The target is an HK97 gp10 family phage protein from Brevundimonas.

Target sequence: MKFSNRDHLRRRMKAIPAEVKKAARAQLRANAEELVETIKRFAPEEDGALRNSVRQQDVSTSTRIARRVQAGGALTTKPVRKSEKGAPTYDYALAQEFGTERMPANPFFWPAWRLLRRRMRSRMTRAARKAIQKATG

Starting binder: MSEEEVLKEVEKEAKELLEEAKKEAKKQGYTLIFIRPYILPDGFMYQSAIAINPKTGEIMINIEVII

This is the structural model for those sequences.
């Protein structure tokens, strides 16, 4: 086997990244959607603002395919102390997760991630293997 | 280029991108708490990066493939 065998391998190596990128975009979206739903289930049922603050978005760049899942923001932001204007604000999502000196922790974010992390990794690996097989025929 | 050589190059590039991600997070005011990389069968890096914004208290995780 001469140069023809190496040329064939080189062509297949170029196709593999394209197929894996396509599969990664789809699988990352699915993983992020499942993670958002699970975090919402772990949030206290009576806290609609915290639950509604859980969201995901595409944060991909030229060097990475990425989804961000986050909790907090405007819906969970409160003034640190009473003031009509200019008061510092505080996002209570972190306090809910980790607790404070006066409030015990009631985690909702980390447990959801811990529940799903191995499944998300396994699905990514399977998606990449399928994409490689599709690219190589 | 051999498949092994491609995987080595991807691993080197992934380490450089990890360090750049840490620097970028600091520039944006986020604190990285946890990062776990895993190499996919094609050599791309899949990772989960968990961060907080210490000024706002917001919690986030990026699930990403470095390309």

All structures and outcomes here are computed predictions, untested by experiment.

What does Ile33→Leu + Met60→Thr + Glu64→Pro do to the binder? Ile33 touches the target's Trp110, Met60 meets its Arg68 and Gln70, and Glu64 forms a salt bridge with its Arg64.

The mutant underperforms in silico, with no reliable bound pose, so the starting design remains the baseline. Proline may disrupt the binder strand that pairs with the target, though no mutation is isolated.

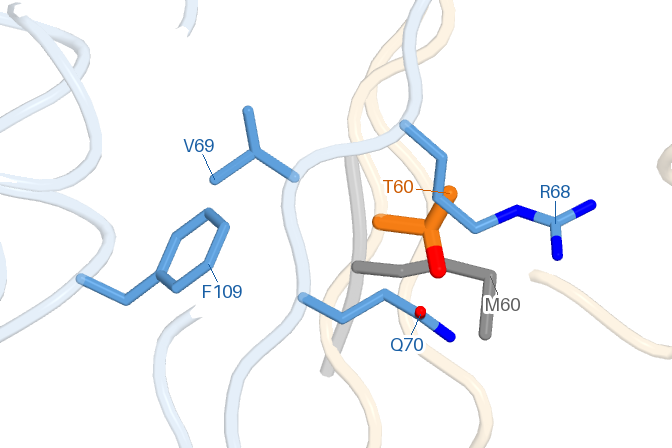
Met60→Thr near target Arg68 and Gln70, with the old side chain gray, the new orange and target residues blue. These views use one predicted model apiece and draw its polar contacts as dashes; the text counts only contacts that most of the models share.

How does Phe44→Thr + Ile63→Pro + Ile66→Lys fare? Phe44 contacts target Val20, Ile63 pairs backbones with target Arg67, and Ile66 touches target Arg64.

It is a poorer predicted binder and cannot be placed with confidence. Proline lacks an amide hydrogen, which could spoil the strand pairing.

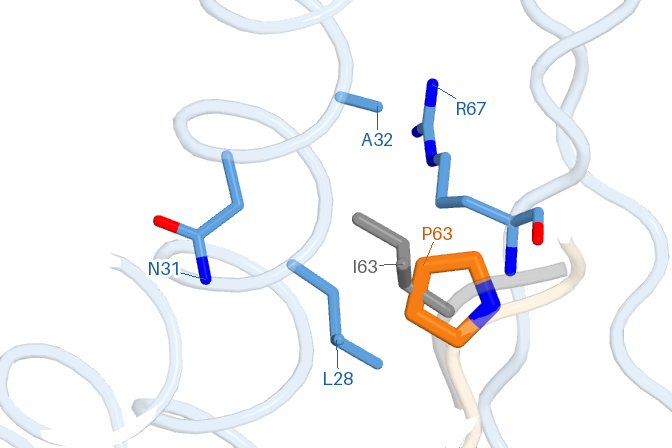
Ile63→Pro beside target Leu28, Asn31, Ala32 and Arg67.

Binder Phe34 rests against target Trp113, and binder Tyr46 against target Leu28, Arg121 and Met124. What follows from Phe34→Met + Tyr46→Trp?

The predicted effect is negative. No dependable pose emerges, so contacts cannot explain why.

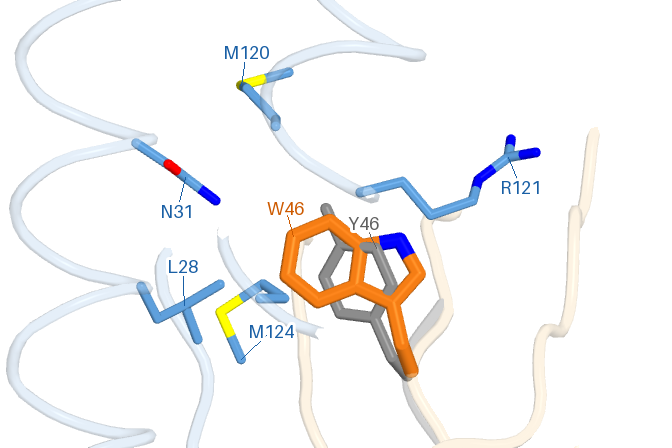
Tyr46→Trp near target Leu28, Arg121 and Met124.

What about Tyr38→Val + Glu64→Pro, where the old residues contact the target's Arg121 and Arg64, respectively?

The pair is predicted to diminish binding and leaves the pose uncertain. Both mutants with Pro64 underperform, which casts suspicion on it without proving it responsible.

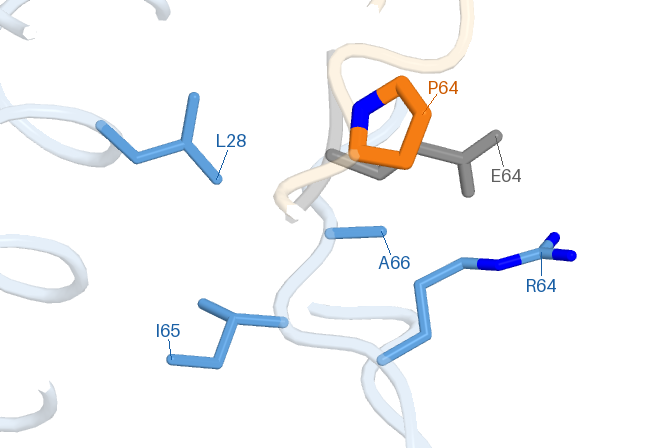
Glu64→Pro beside target Arg64, Ile65 and Ala66.

How does Ala21→Ser + Glu58→Gln + Ile61→Phe + Ile66→Leu compare? Ala21 grazes target Arg64, which Ile66 also contacts. Glu58 bridges to target Arg55, and Ile61 nestles among target Val69, Phe109 and Trp113.

This is a poorer predicted binder without a trustworthy pose, and the baseline stands. Crowding at position 61 or the missing charge at 58 might contribute.

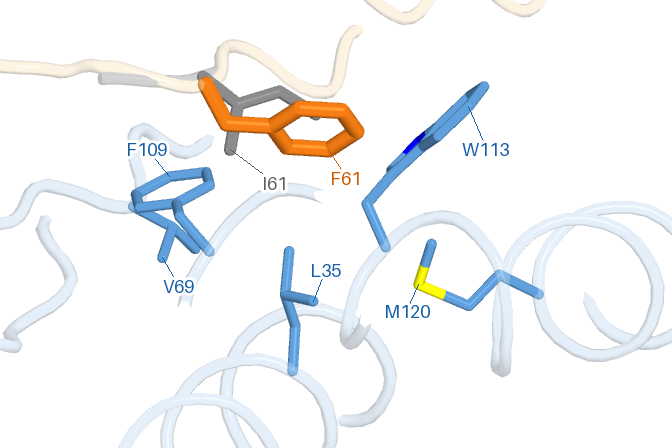
Ile61→Phe among target Val69, Phe109 and Trp113.

What comes of Ile59→Met + Asn62→Asp? Ile59 lies against target Leu94, Glu97 and Phe109, while Asn62 hydrogen-bonds to target Arg68.

The mutant outperforms in silico and becomes the baseline. Met59 keeps those neighbors and the backbone bond to target Ala71, adding target Ala93 and Phe108, while Asp62 forms a salt bridge with Arg68. Fuller packing and complementary charge may both help.

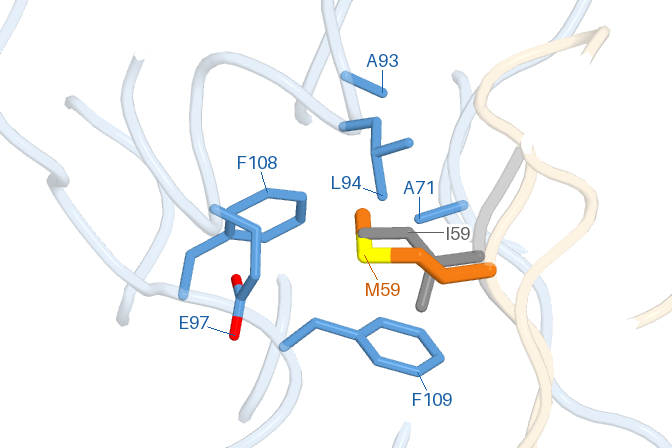
Ile59→Met among target Ala93, Leu94, Phe108 and Phe109.

Binder Phe34 now touches target Trp110 and Trp113, and binder Asp42 touches target Ile132. What is the effect of Phe34→Tyr + Asp42→Glu?

It is predicted to boost binding, and both mutations are kept. Tyr34 retains only the Trp113 contact, while Glu42 adds a salt bridge to target Arg129. Glutamate's longer reach is a plausible contributor.

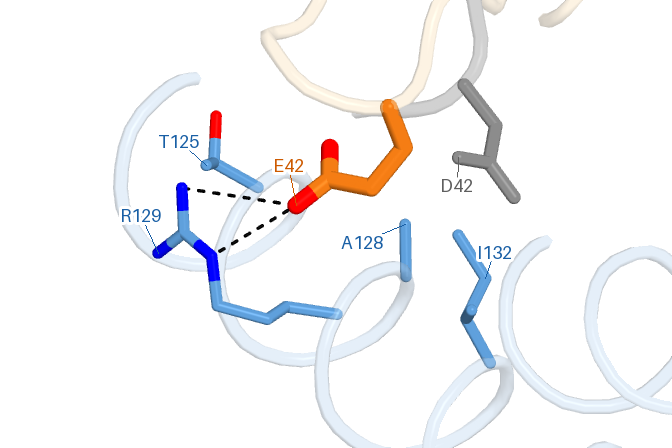
Asp42→Glu near target Arg129 and Ile132.

What happens with Ala21→Asn + Pro37→Trp + Ile39→Met + Glu58→Trp? In order, the old residues touch the target's Ser4, contact its Arg6, brush its Met13 and bridge to its Arg55.

The predicted effect is strongly negative. Asn21 hydrogen-bonds to the Ser4 backbone, but Trp37 and Met39 find no steady partner. Trp58 lies against target Gln70 and Gly73 without the salt bridge, a loss that may explain part of the decline.

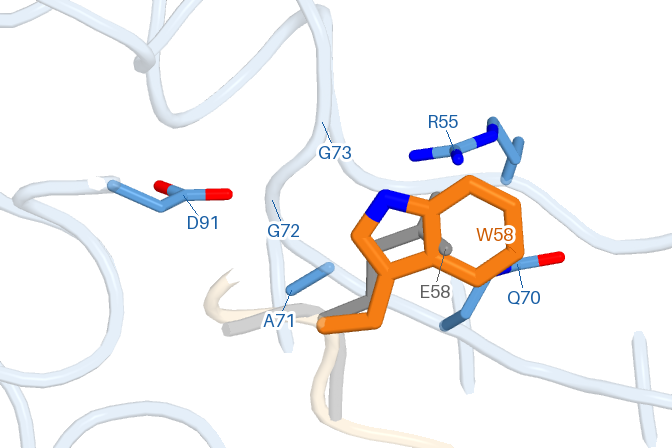
Glu58→Trp near target Arg55, Gln70 and Gly73.

How does Gln28→Lys + Gly57→Lys + Met59→Ile + Val65→Ile do? Gln28 bonds to the backbone of target Lys2, Gly57 skims target Asp91 and Leu94, Met59 reaches target Phe108, and Val65 pairs with target Ile65.

It is a far poorer predicted binder, with no reliable placement. Undoing Met59 may cost packing, but earlier designs dock with isoleucine there, so the other mutations probably matter too.

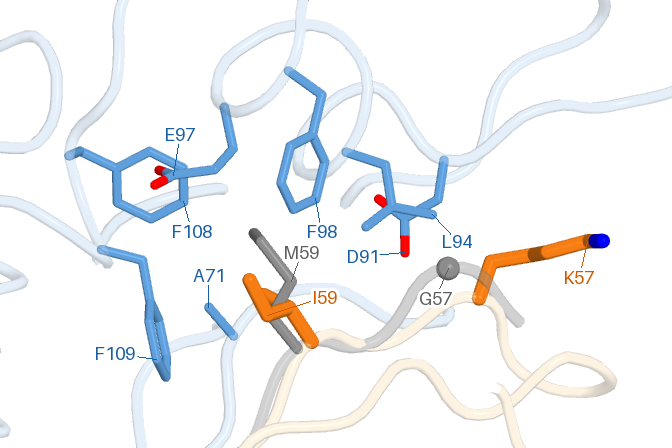
Met59→Ile + Gly57→Lys near target Asp91, Leu94 and Phe108.

What does Ala49→Ser + Ile63→Tyr + Ile67→Leu bring? Ala49 touches target Phe3, Ile63 sits against target Leu28, Asn31 and Ala32, and Ile67 pairs with target Thr63.

The mutant underperforms in silico. Ser49 keeps its contact, and Leu67 stays paired but loses a hydrogen bond to target Arg10. Tyr63 turns toward target Leu35, Met120 and Trp113, suggesting that its ring is too large for isoleucine's niche.

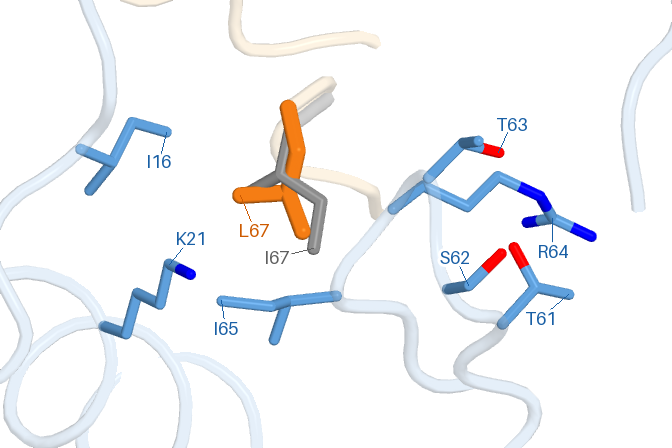
Ile67→Leu near target Ile16, Lys21 and Thr63.

And Phe44→Arg + Ser48→Ile + Ile66→Phe? Phe44 contacts target Ile16, Pro17, Val20 and Ile132, Ser48 meets target Trp113, and Ile66 touches target Arg6 and Arg10.

This better predicted binder becomes the baseline. Arg44 hydrogen-bonds to the backbone of target Lys14 and Ala15, Ile48 rests on Trp113, and Phe66 keeps Arg6. The new bonds and a more hydrophobic partner for tryptophan may share the credit.

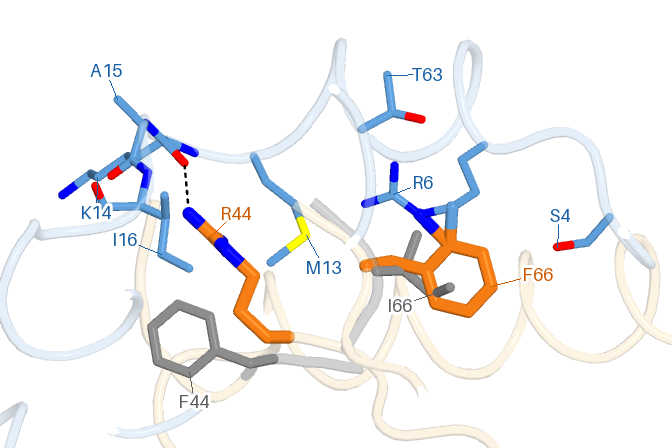
Phe44→Arg + Ile66→Phe with target Arg6, Lys14, Ala15 and Ile16.

What results from Ala21→Asp + Pro41→Gln + Glu42→Ala + Val65→Asp? Ala21 touches target Phe3, the Pro41–Glu42 loop meets the target helix around Ala128 and Ile132, and Val65 contacts target Ala24 and Leu28.

The combination is predicted to diminish binding sharply. Asp21 gains a salt bridge to target Arg6, but Gln41 touches only Ile132 and Ala42 loses steady contact. Asp65 keeps its backbone pairing while placing a charge in hydrophobic surroundings, which is probably costly.

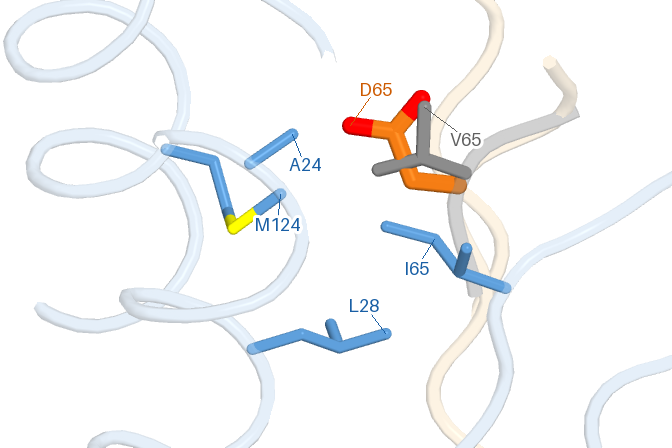
Val65→Asp among target Ala24, Leu28, Ile65 and Met124.

How does Pro37→Leu + Glu42→Trp + Gly57→Ser + Glu64→Met fare? Pro37 now has no steady partner, Glu42 touches target Pro17 and Ile132, Gly57 grazes target Asp91, and Glu64 bridges to target Arg64.

The predicted effect is positive, and the mutations carry forward in a shifted pose. Trp42 pairs backbones with target Met13 and lies among its Ile16, Val20, Ala24, Ala128 and Ile132. Ser57 adds a backbone bond to target Gly73. These gains plausibly outweigh the salt bridge lost with Met64, while Leu37 makes no lasting contact.

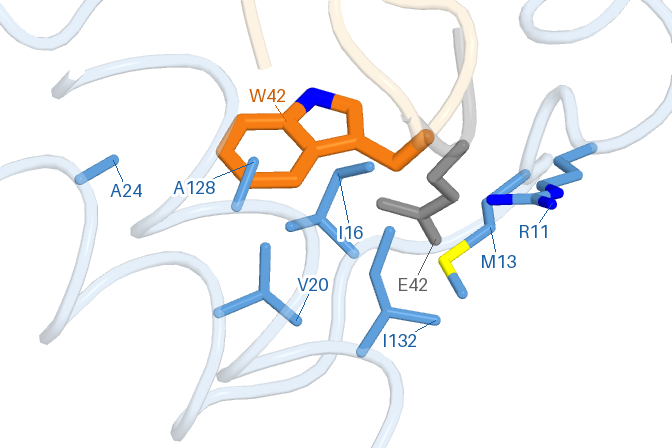
Glu42→Trp among target Met13, Ile16, Val20, Ala24 and Ile132.

Binder Arg44 now bonds to the backbone of target Met13 and Lys14, and binder Ile48 leans on target Trp113. What does Arg44→Gly + Ile48→Ser do?

It underperforms the baseline in silico. Gly44 has no steady contact, and Ser48 still meets Trp113 but offers less nonpolar surface. Either change could be responsible.

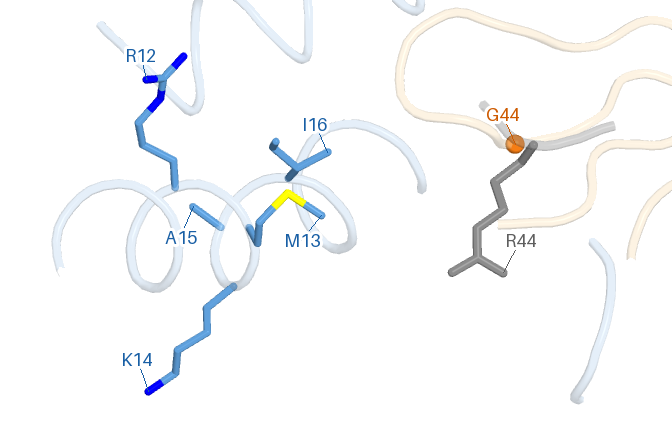
Arg44→Gly beside target Met13, Lys14 and Ile16.

What about Ile50→Val + Phe66→Gly? Ile50 touches target Trp110 and Trp113, and Phe66 now lies along target Arg64.

The mutant is a poorer predicted binder. Val50 keeps both tryptophans, whereas Gly66 only brushes the target. Glycine may sacrifice packing and loosen the strand, though valine's smaller size could also count.

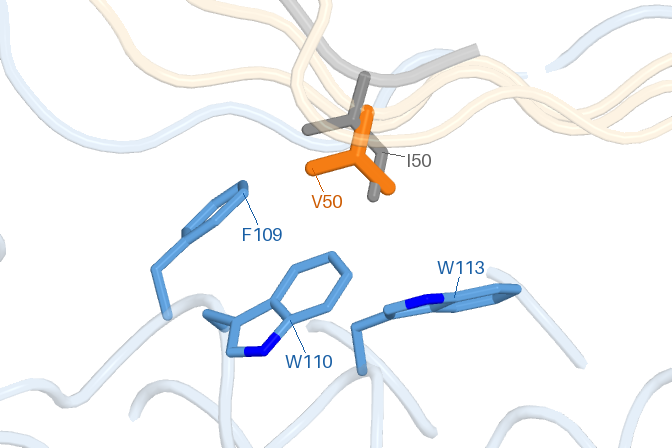
Ile50→Val near target Trp110 and Trp113.

How does Leu40→Phe + Gly43→Arg + Tyr46→Gln + Val65→Leu compare? The backbones of Leu40 and Gly43 bond to target His8 and Arg12, respectively. Tyr46 contacts target Arg121 and Met124, and Val65 touches target Leu28.

It underperforms badly in silico, and the baseline stands. The pose shifts, and although Phe40 and Leu65 gain neighbors, the bonds to His8 and Arg12 vanish and Gln46 scarcely reaches Met124. Those losses likely outweigh the added packing.

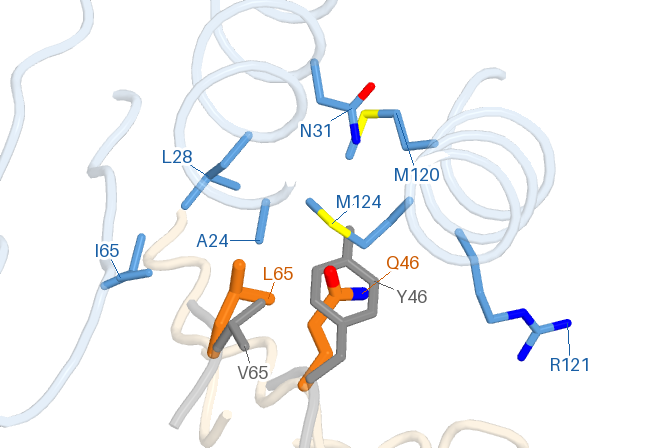
Val65→Leu + Tyr46→Gln near target Leu28, Arg121 and Met124.

The best design, a far better predicted binder than the start, carries Phe34→Tyr + Pro37→Leu + Asp42→Trp + Phe44→Arg + Ser48→Ile + Gly57→Ser + Ile59→Met + Asn62→Asp + Glu64→Met + Ile66→Phe.

Its sequence is: MSEEEVLKEVEKEAKELLEEAKKEAKKQGYTLIYIRLYILPWGRMYQIAIAINPKTSEMMIDIMVFI

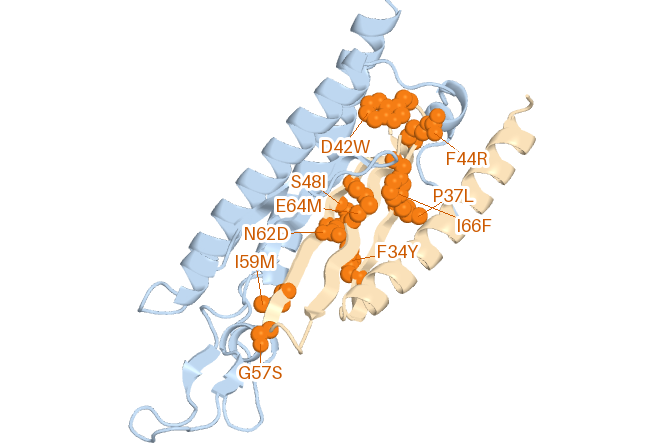
The final complex, with the target pale blue, the binder pale orange and changed side chains as orange spheres.

The predictions favor a binder whose residues 57 to 67 pair backbones with the target from Gly73 to Thr63. Along this stretch, hydrophobic Met59, Ile61, Ile63 and Val65 meet the target's helices, while acidic Glu58 and Asp62 complement its Arg55 and Arg68.

Elsewhere, they favor binder Tyr34, Ile48 and Ile50 around target Trp113, and binder Tyr46 against target Arg121 and Met124. A large aromatic at binder position 42 suits the hydrophobic patch around target Val20 and Ile132, and arginine at 44 can hydrogen-bond to the neighboring target loop.

The disfavored mutants put proline or glycine within the pairing strand, rings at binder positions 61 or 63 or a charge at 65, or they replace Glu58 or Tyr46. Because the mutations always come in groups, each single-position preference remains an inference.